# A helical minibinder against a Sulfolobaceae regulator

The surface covered by this binder, on a putative transcriptional regulator from Sulfolobaceae, was mostly helical, with aromatic and aliphatic side chains interspersed among charged ones. The 63-residue minibinder laid three helices against it.

Target sequence: MRMNLERLRRGALRMLILDALSDRSMHAYEIMKSIEKKFGGVYKPSPGSLYPVLKSLIREGLIEVEMREDKKIYKLTEAGKAKWREAKSNVKSLFSSNTNYRKLISQLFDISLLLYGYREKTSDQILYERLNRVLEECRGNVEAILEESKQSKEE

Starting binder sequence: SKEERREKLAEPVFMIQAFLSGKITDPDEVEQLIFAALVLAEKEEDPEAREYVREVIAEALNQ

Computed backbone of the complex, before any changes:
Amino acid sequence: MRMNLERLRRGALRMLILDALSDRSMHAYEIMKSIEKKFGGVYKPSPGSLYPVLKSLIREGLIEVEMREDKKIYKLTEAGKAKWREAKSNVKSLFSSNTNYRKLISQLFDISLLLYGYREKTSDQILYERLNRVLEECRGNVEAILEESKQSKEE
Amino acid sequence: SKEERREKLAEPVFMIQAFLSGKITDPDEVEQLIFAALVLAEKEEDPEAREYVREVIAEALNQ
Repeated sequence: MRMNLERLRRGALRMLILDALSDRSMHAYEIMKSIEKKFGGVYKPSPGSLYPVLKSLIREGLIEVEMREDKKIYKLTEAGKAKWREAKSNVKSLFSSNTNYRKLISQLFDISLLLYGYREKTSDQILYERLNRVLEECRGNVEAILEESKQSKEE
Repeated sequence: SKEERREKLAEPVFMIQAFLSGKITDPDEVEQLIFAALVLAEKEEDPEAREYVREVIAEALNQ
């Protein structure tokens, strides 16, 4: 789990850096601020996480560095631009083609968003217990429906 | 449409959450979903939904 999560973070940060540089060349500080802005302030990569990924991207030929007034400026290479365009175009292919499945998942997303908006109030134990009971019942009902579907197919 | 954009945003967010909870383990699939979710969140007009998605992704990227 921990190694998989660290690999995930590095891979995601690679794409965030390419995306930041798609607008213009930047100093490392500007890259960090650009990413922070894209997250509305809730995430900012540290220098310790950023620089190893920058070095990897340079090694792969996806970005290059230029010295200007004793400071490093980073920019996309043509290969880096192509990688970024490919990632943007692949966003559409990441969705399930099953429209009904997407609609079911969207219902769950709406519930999650509602809970997020009221997250401070869930410290009220009575409210928490009532909401949790509803969710547990929902999960049980869904399981029962799916099990019925499995049994009818086998019959 | 606005409803269709929300539907497309929901799937990658749930996959990211499944990875965070240990219910799926392949980081390669989730990695692409993180970038996709962030791109789609920029198009989301509901500011609370946009904030929620950013928080989910930020949790995956480390607090």

All structures and changes in binding described here were computed, not measured. Each round was compared with the baseline, the best design up to that point. Substitutions were always in the binder.

## The central hydrophobic face

Round 1 made V53N in helix 3, where valine rested against target F109. With this substitution, the binder was predicted to grip far worse. No reliable bound arrangement emerged, so the asparagine's contacts were unknown, but burying a polar amide against a phenyl ring was probably costly.

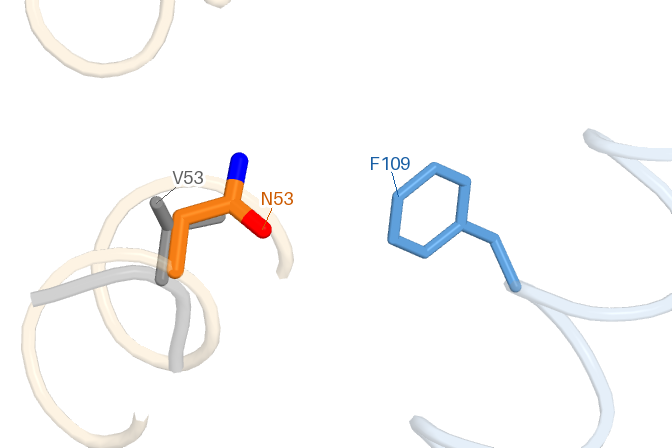
V53N beside target F109, with the old side chain gray, the new one orange and target residues blue. Throughout, dashed lines are the polar contacts of just the one model drawn; the description keeps to bonds found in a majority of the models.

Round 2 tried L33Y in helix 2, at a leucine touching target L94. Were the binder to take on this tyrosine, the expected result would be improved binding, and it entered the baseline. The ring still lay against L94. With no new partner to explain the gain, broader coverage of the same patch was one possibility.

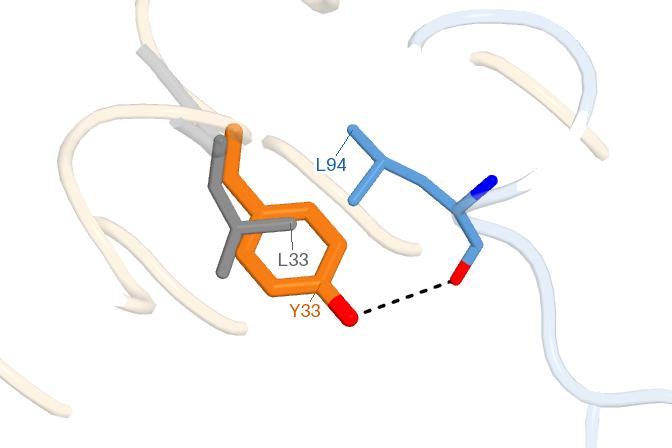
L33Y next to target L94.

In round 3, F35W replaced a phenylalanine lodged among target M15, D19, A87, K88 and V91. The variant was predicted to bind worse. Tryptophan retained only D19 and A87, suggesting that the larger indole could not settle into the same space.

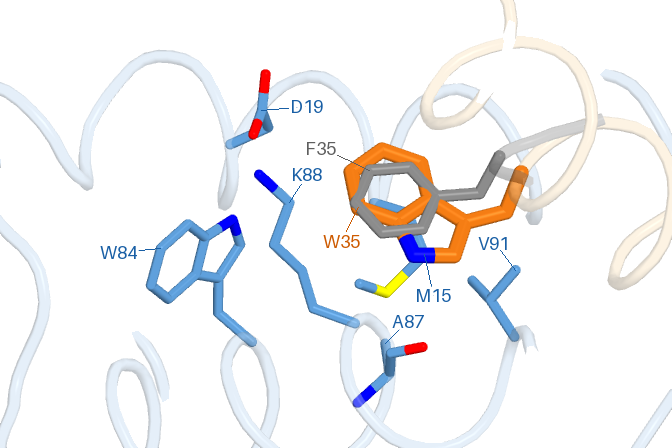
F35W among target M15, D19, W84, A87, K88 and V91.

## The target's loops

Round 4 introduced A58I in helix 3, where alanine met target V42. Grafting it onto the baseline loosened the modelled grip. Isoleucine reached target F39 and Y43 as well, but binder E55 lost contact with V42. The branched side chain may have crowded a close approach better suited to a methyl group.

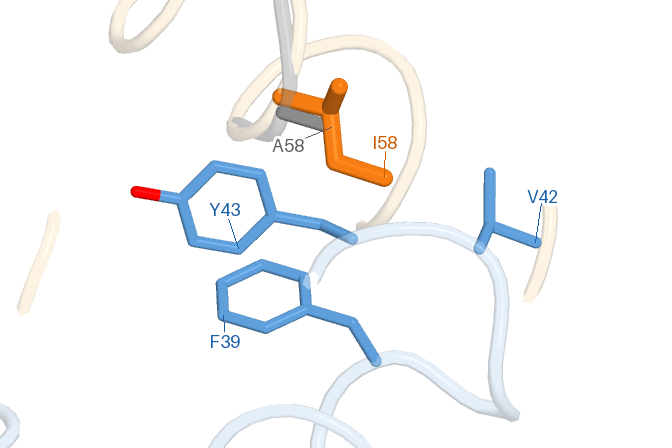
A58I with target F39, V42 and Y43.

Round 5 brought P12S to helix 1, whose proline lay against target F95. The computed outcome was a gain in binding, and serine was kept. It only grazed F95, but binder Y33 and A36 now met that ring while binder L40 left it, and binder E7 formed a salt bridge with target R102. Restoring the backbone NH that proline lacks probably let the helix sit more comfortably.

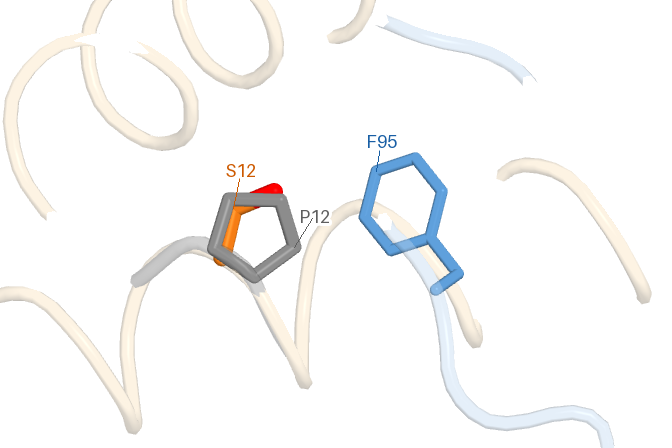
P12S beside target F95.

## Helix 3 along target Y116

Round 6 reversed a charge with E51R, at a glutamate that leaned on target Y116 and hydrogen-bonded to it. With arginine, the binder was predicted to hold about as well, and the baseline stood. The hydrogen bond disappeared and the new positive charge sat near target R119, so this position seemed forgiving.

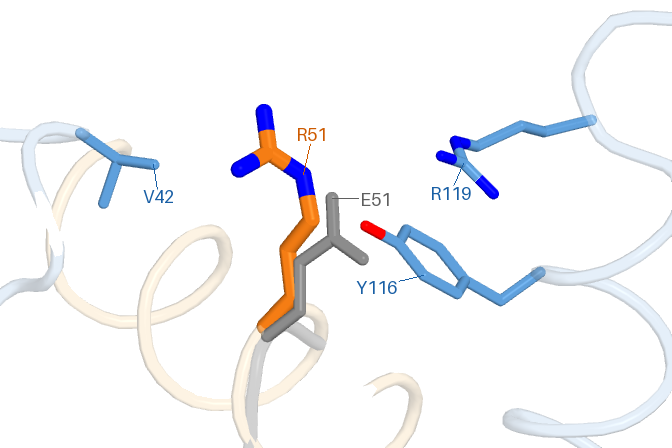
E51R with target V42, Y116 and R119.

Round 7 tested Y52M, where tyrosine spanned target F109, S112, L113 and Y116. Were methionine to take its place, the predicted result would be weaker binding. All four partners remained, although binder F14 lost target L108. A flexible chain presumably filled this site less well than a broad, rigid ring.

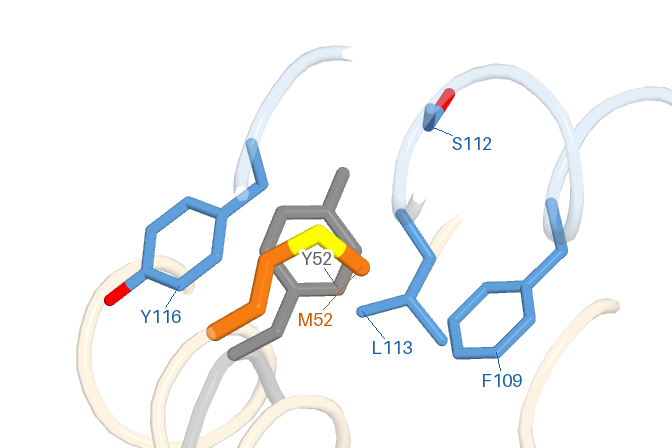
Y52M against target F109, S112, L113 and Y116.

## Helices 2 and 3 across the site

Round 8 combined E31A and L38F in helix 2, where glutamate touched target G11 and leucine touched target F39. This variant was expected to bind better and became the baseline. Alanine added target A12, while phenylalanine added target L16 and K38. Binder F35 and V39 gained contacts, although binder E42 lost its salt bridge to K38. A small residue facing glycine and a ring filling a wider hollow both made sense, but neither was tested alone.

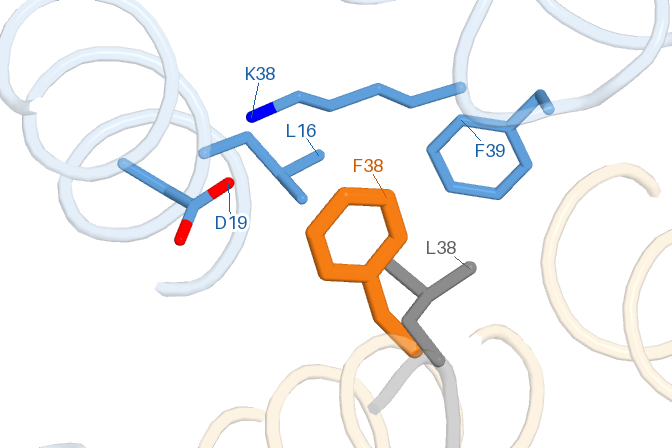
L38F among target L16, D19, K38 and F39.

Round 9 paired E29L, at a helix 2 position without a stable target partner, with E51R, at the glutamate bonded to target Y116. Adding both tightened the predicted grip, and both were carried forward. Leucine only brushed target L94, and arginine only brushed Y116, while binder L61 gained a backbone hydrogen bond to target R9. The earlier neutrality of E51R pointed toward E29L or the combination, though such light contacts explained little.

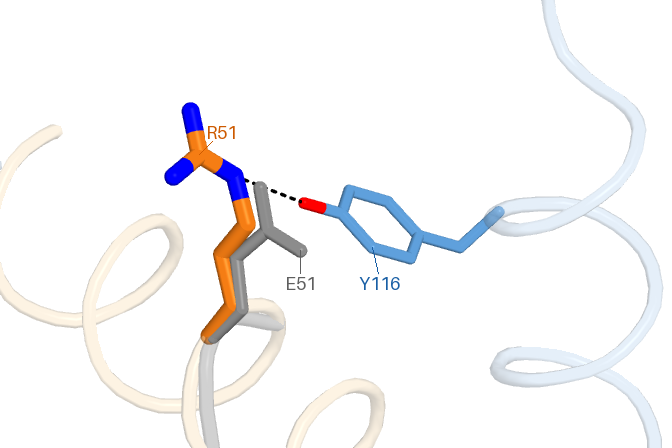
E51R beside target Y116.

Round 10 made F38L and R54Y. The phenylalanine touched target L16, D19, K38 and F39; the arginine lay on F39 and hydrogen-bonded to the K38 backbone. The modelled outcome was a loss of binding. Tyrosine preserved the arginine's interactions and added target V42, whereas leucine kept only L16 and F39. Thinner packing at binder position 38 was a plausible cause, though R54Y could have contributed.

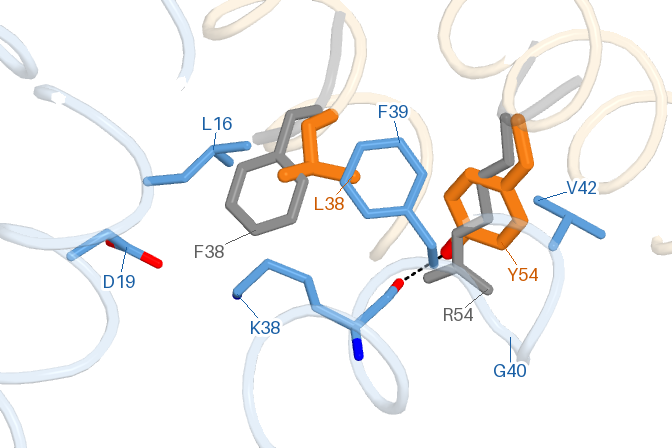
R54Y and F38L with target L16, D19, K38, F39, G40 and V42.

## The edge near target L113

Round 11 placed E48F early in helix 3, where glutamate touched target Y116. With this ring, the binder's computed grip was about the same, and it was not retained. Phenylalanine also covered target L113 and G117, but extra contact at this edge apparently counted for little.

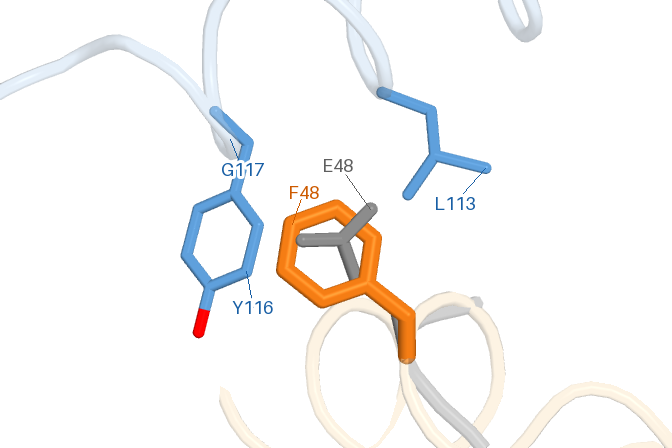
E48F near target L113, Y116 and G117.

Round 12 joined D46N, at a loop residue skimming target L113, to E48L, at the same glutamate beside target Y116. Were the binder to adopt both, no real change in binding would be expected, so the baseline stayed. Asparagine remained peripheral and leucine touched L113 and Y116, again suggesting little reward for hydrophobic surface here.

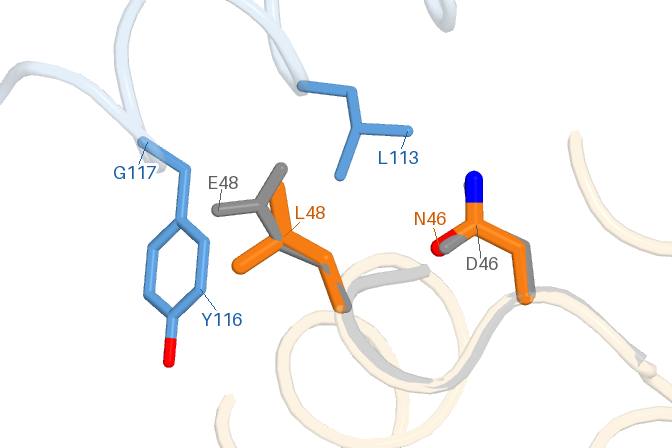
E48L and D46N near target L113, Y116 and G117.

## The far end of helix 2

Round 13 coupled A36M, at an alanine against target V91 and F95, with F38L, at the ring contacting target L16, D19, K38 and F39. The variant was predicted to bind worse. Methionine added target L94, but leucine held only F39, and binder F35 shifted from target A87 and K88 toward W84. Added bulk may have displaced the helix, the missing ring may have mattered, or both.

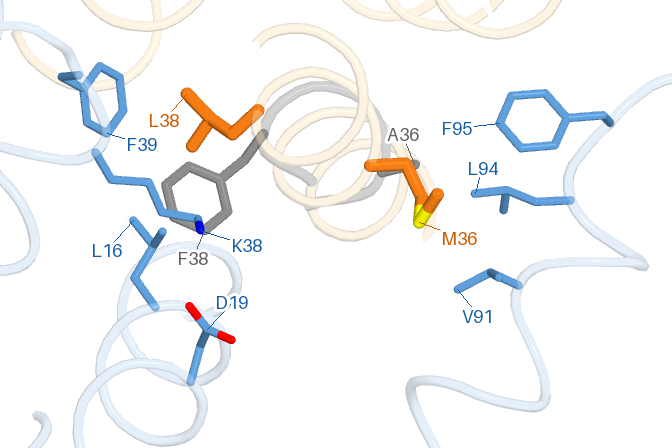
F38L and A36M with target L16, D19, K38, F39, V91, L94 and F95.

In round 14, E42G removed a side chain that scarcely reached target K38. Putting it into the baseline left the predicted grip essentially unchanged, and it was set aside. Glycine had no lasting target contact, and the glutamate had probably contributed little.

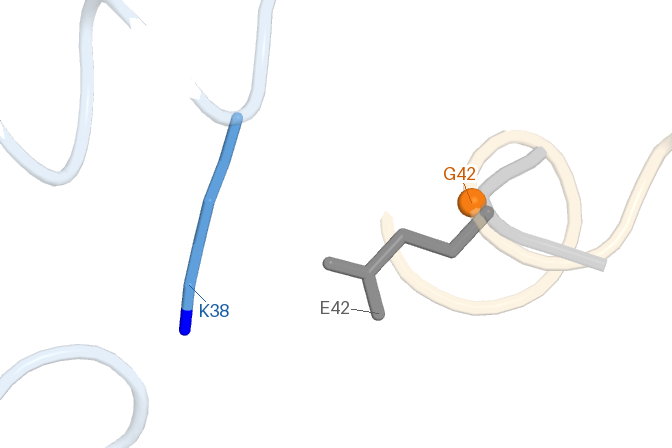
E42G near target K38.

## The target's aromatic patches and N-terminal helix

Round 15 made V13E in helix 1, where valine touched target F109. The computed outcome was no real change in binding, and valine stayed. Glutamate still met F109, perhaps through its methylene groups, with the charge turned toward solvent.

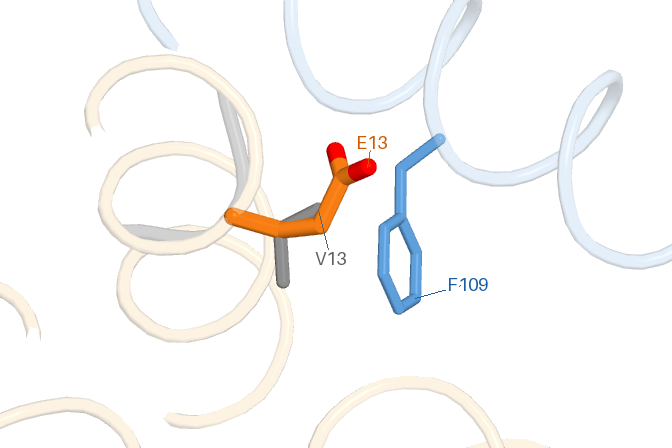
V13E beside target F109.

Round 16 combined P27L and E55W. The proline, early in helix 2, touched target N4, R7 and L8; the glutamate touched target V42 and hydrogen-bonded to target Y116. With both substitutions, the binder was modelled to grip worse. Leucine lost R7, tryptophan kept only packing against Y116, and binder T25 lost its backbone hydrogen bond to N4. A disturbed helix start or the lost glutamate interactions could each have been responsible.

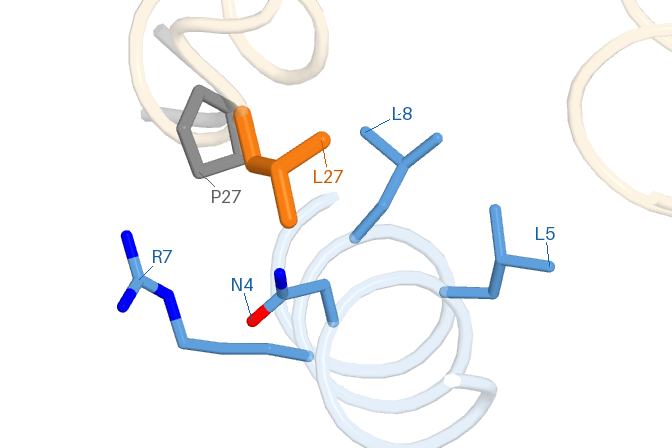
P27L among target N4, L5, R7 and L8.

Round 17 tried L40F at a helix 2 leucine resting on target F95. This variant was expected to bind about equally and was not kept. Phenylalanine added target V91 while binder F38 lost target D19, suggesting room for a ring but no need for one.

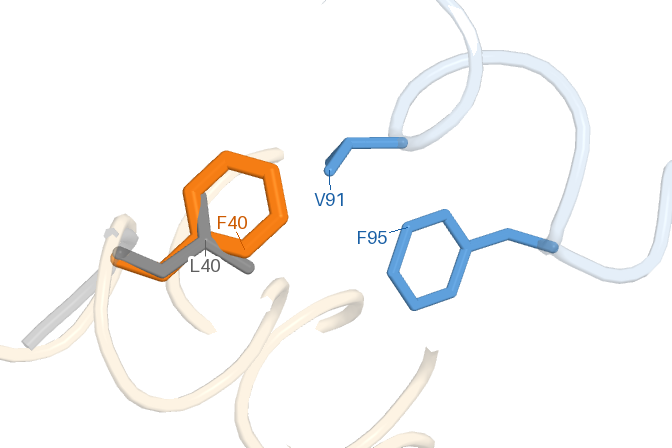
L40F with target V91 and F95.

Round 18 made E11I and Y52L. The glutamate touched target F95 and hydrogen-bonded to the backbone of target S96, while the tyrosine covered target F109, S112, L113 and Y116. Grafting the pair onto the baseline weakened its predicted hold. Isoleucine traded the hydrogen bond for contacts with target Y101, R102 and I105, and leucine lost S112. This fitted the earlier preference for tyrosine over methionine, although E11I might have shared the cost.

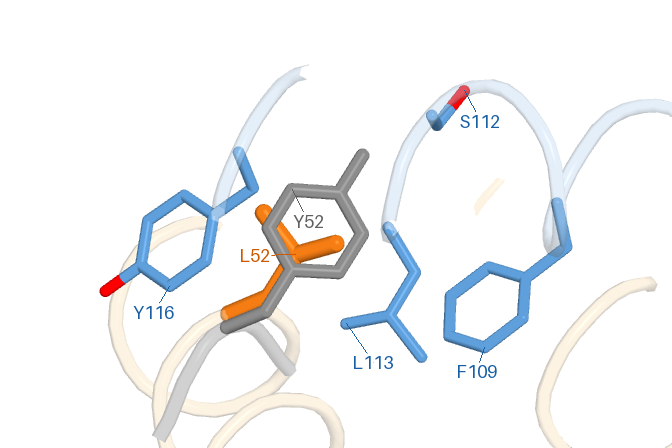
Y52L against target F109, S112, L113 and Y116.

## The whole interface

The best design came from round 9 and carried P12S, E29L, E31A, L33Y, L38F and E51R. It was predicted to bind far better than the start, with a confidently modelled interface.

Final binder sequence: SKEERREKLAESVFMIQAFLSGKITDPDLVAQYIFAAFVLAEKEEDPEARRYVREVIAEALNQ

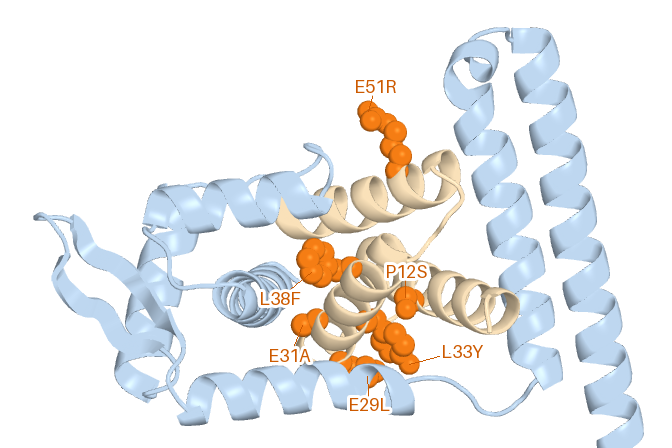
The final complex, with the target pale blue, the binder pale orange and side chains that differ from the start as orange spheres.

The predictions favored aromatic side chains fitted to particular sites: binder Y33 over target L94 and F95, binder F35 between target M15 and V91, and binder Y52 across target F109 to Y116. They also favored serine over proline at binder position 12, a nonpolar valine at 53 and a small alanine at 58. Binder A31 with F38, and L29 with R51, were supported only as pairs.

The predictions argued most strongly against a polar amide at binder position 53, and also against extra bulk at 35 or 58 and removal of the ring at 52. Both pairs that removed the ring at 38 fared worse. Binder positions 13, 40, 42, 46 and 48 tolerated the substitutions tried without benefit, and reaching more target residues was not in itself enough to improve predicted binding.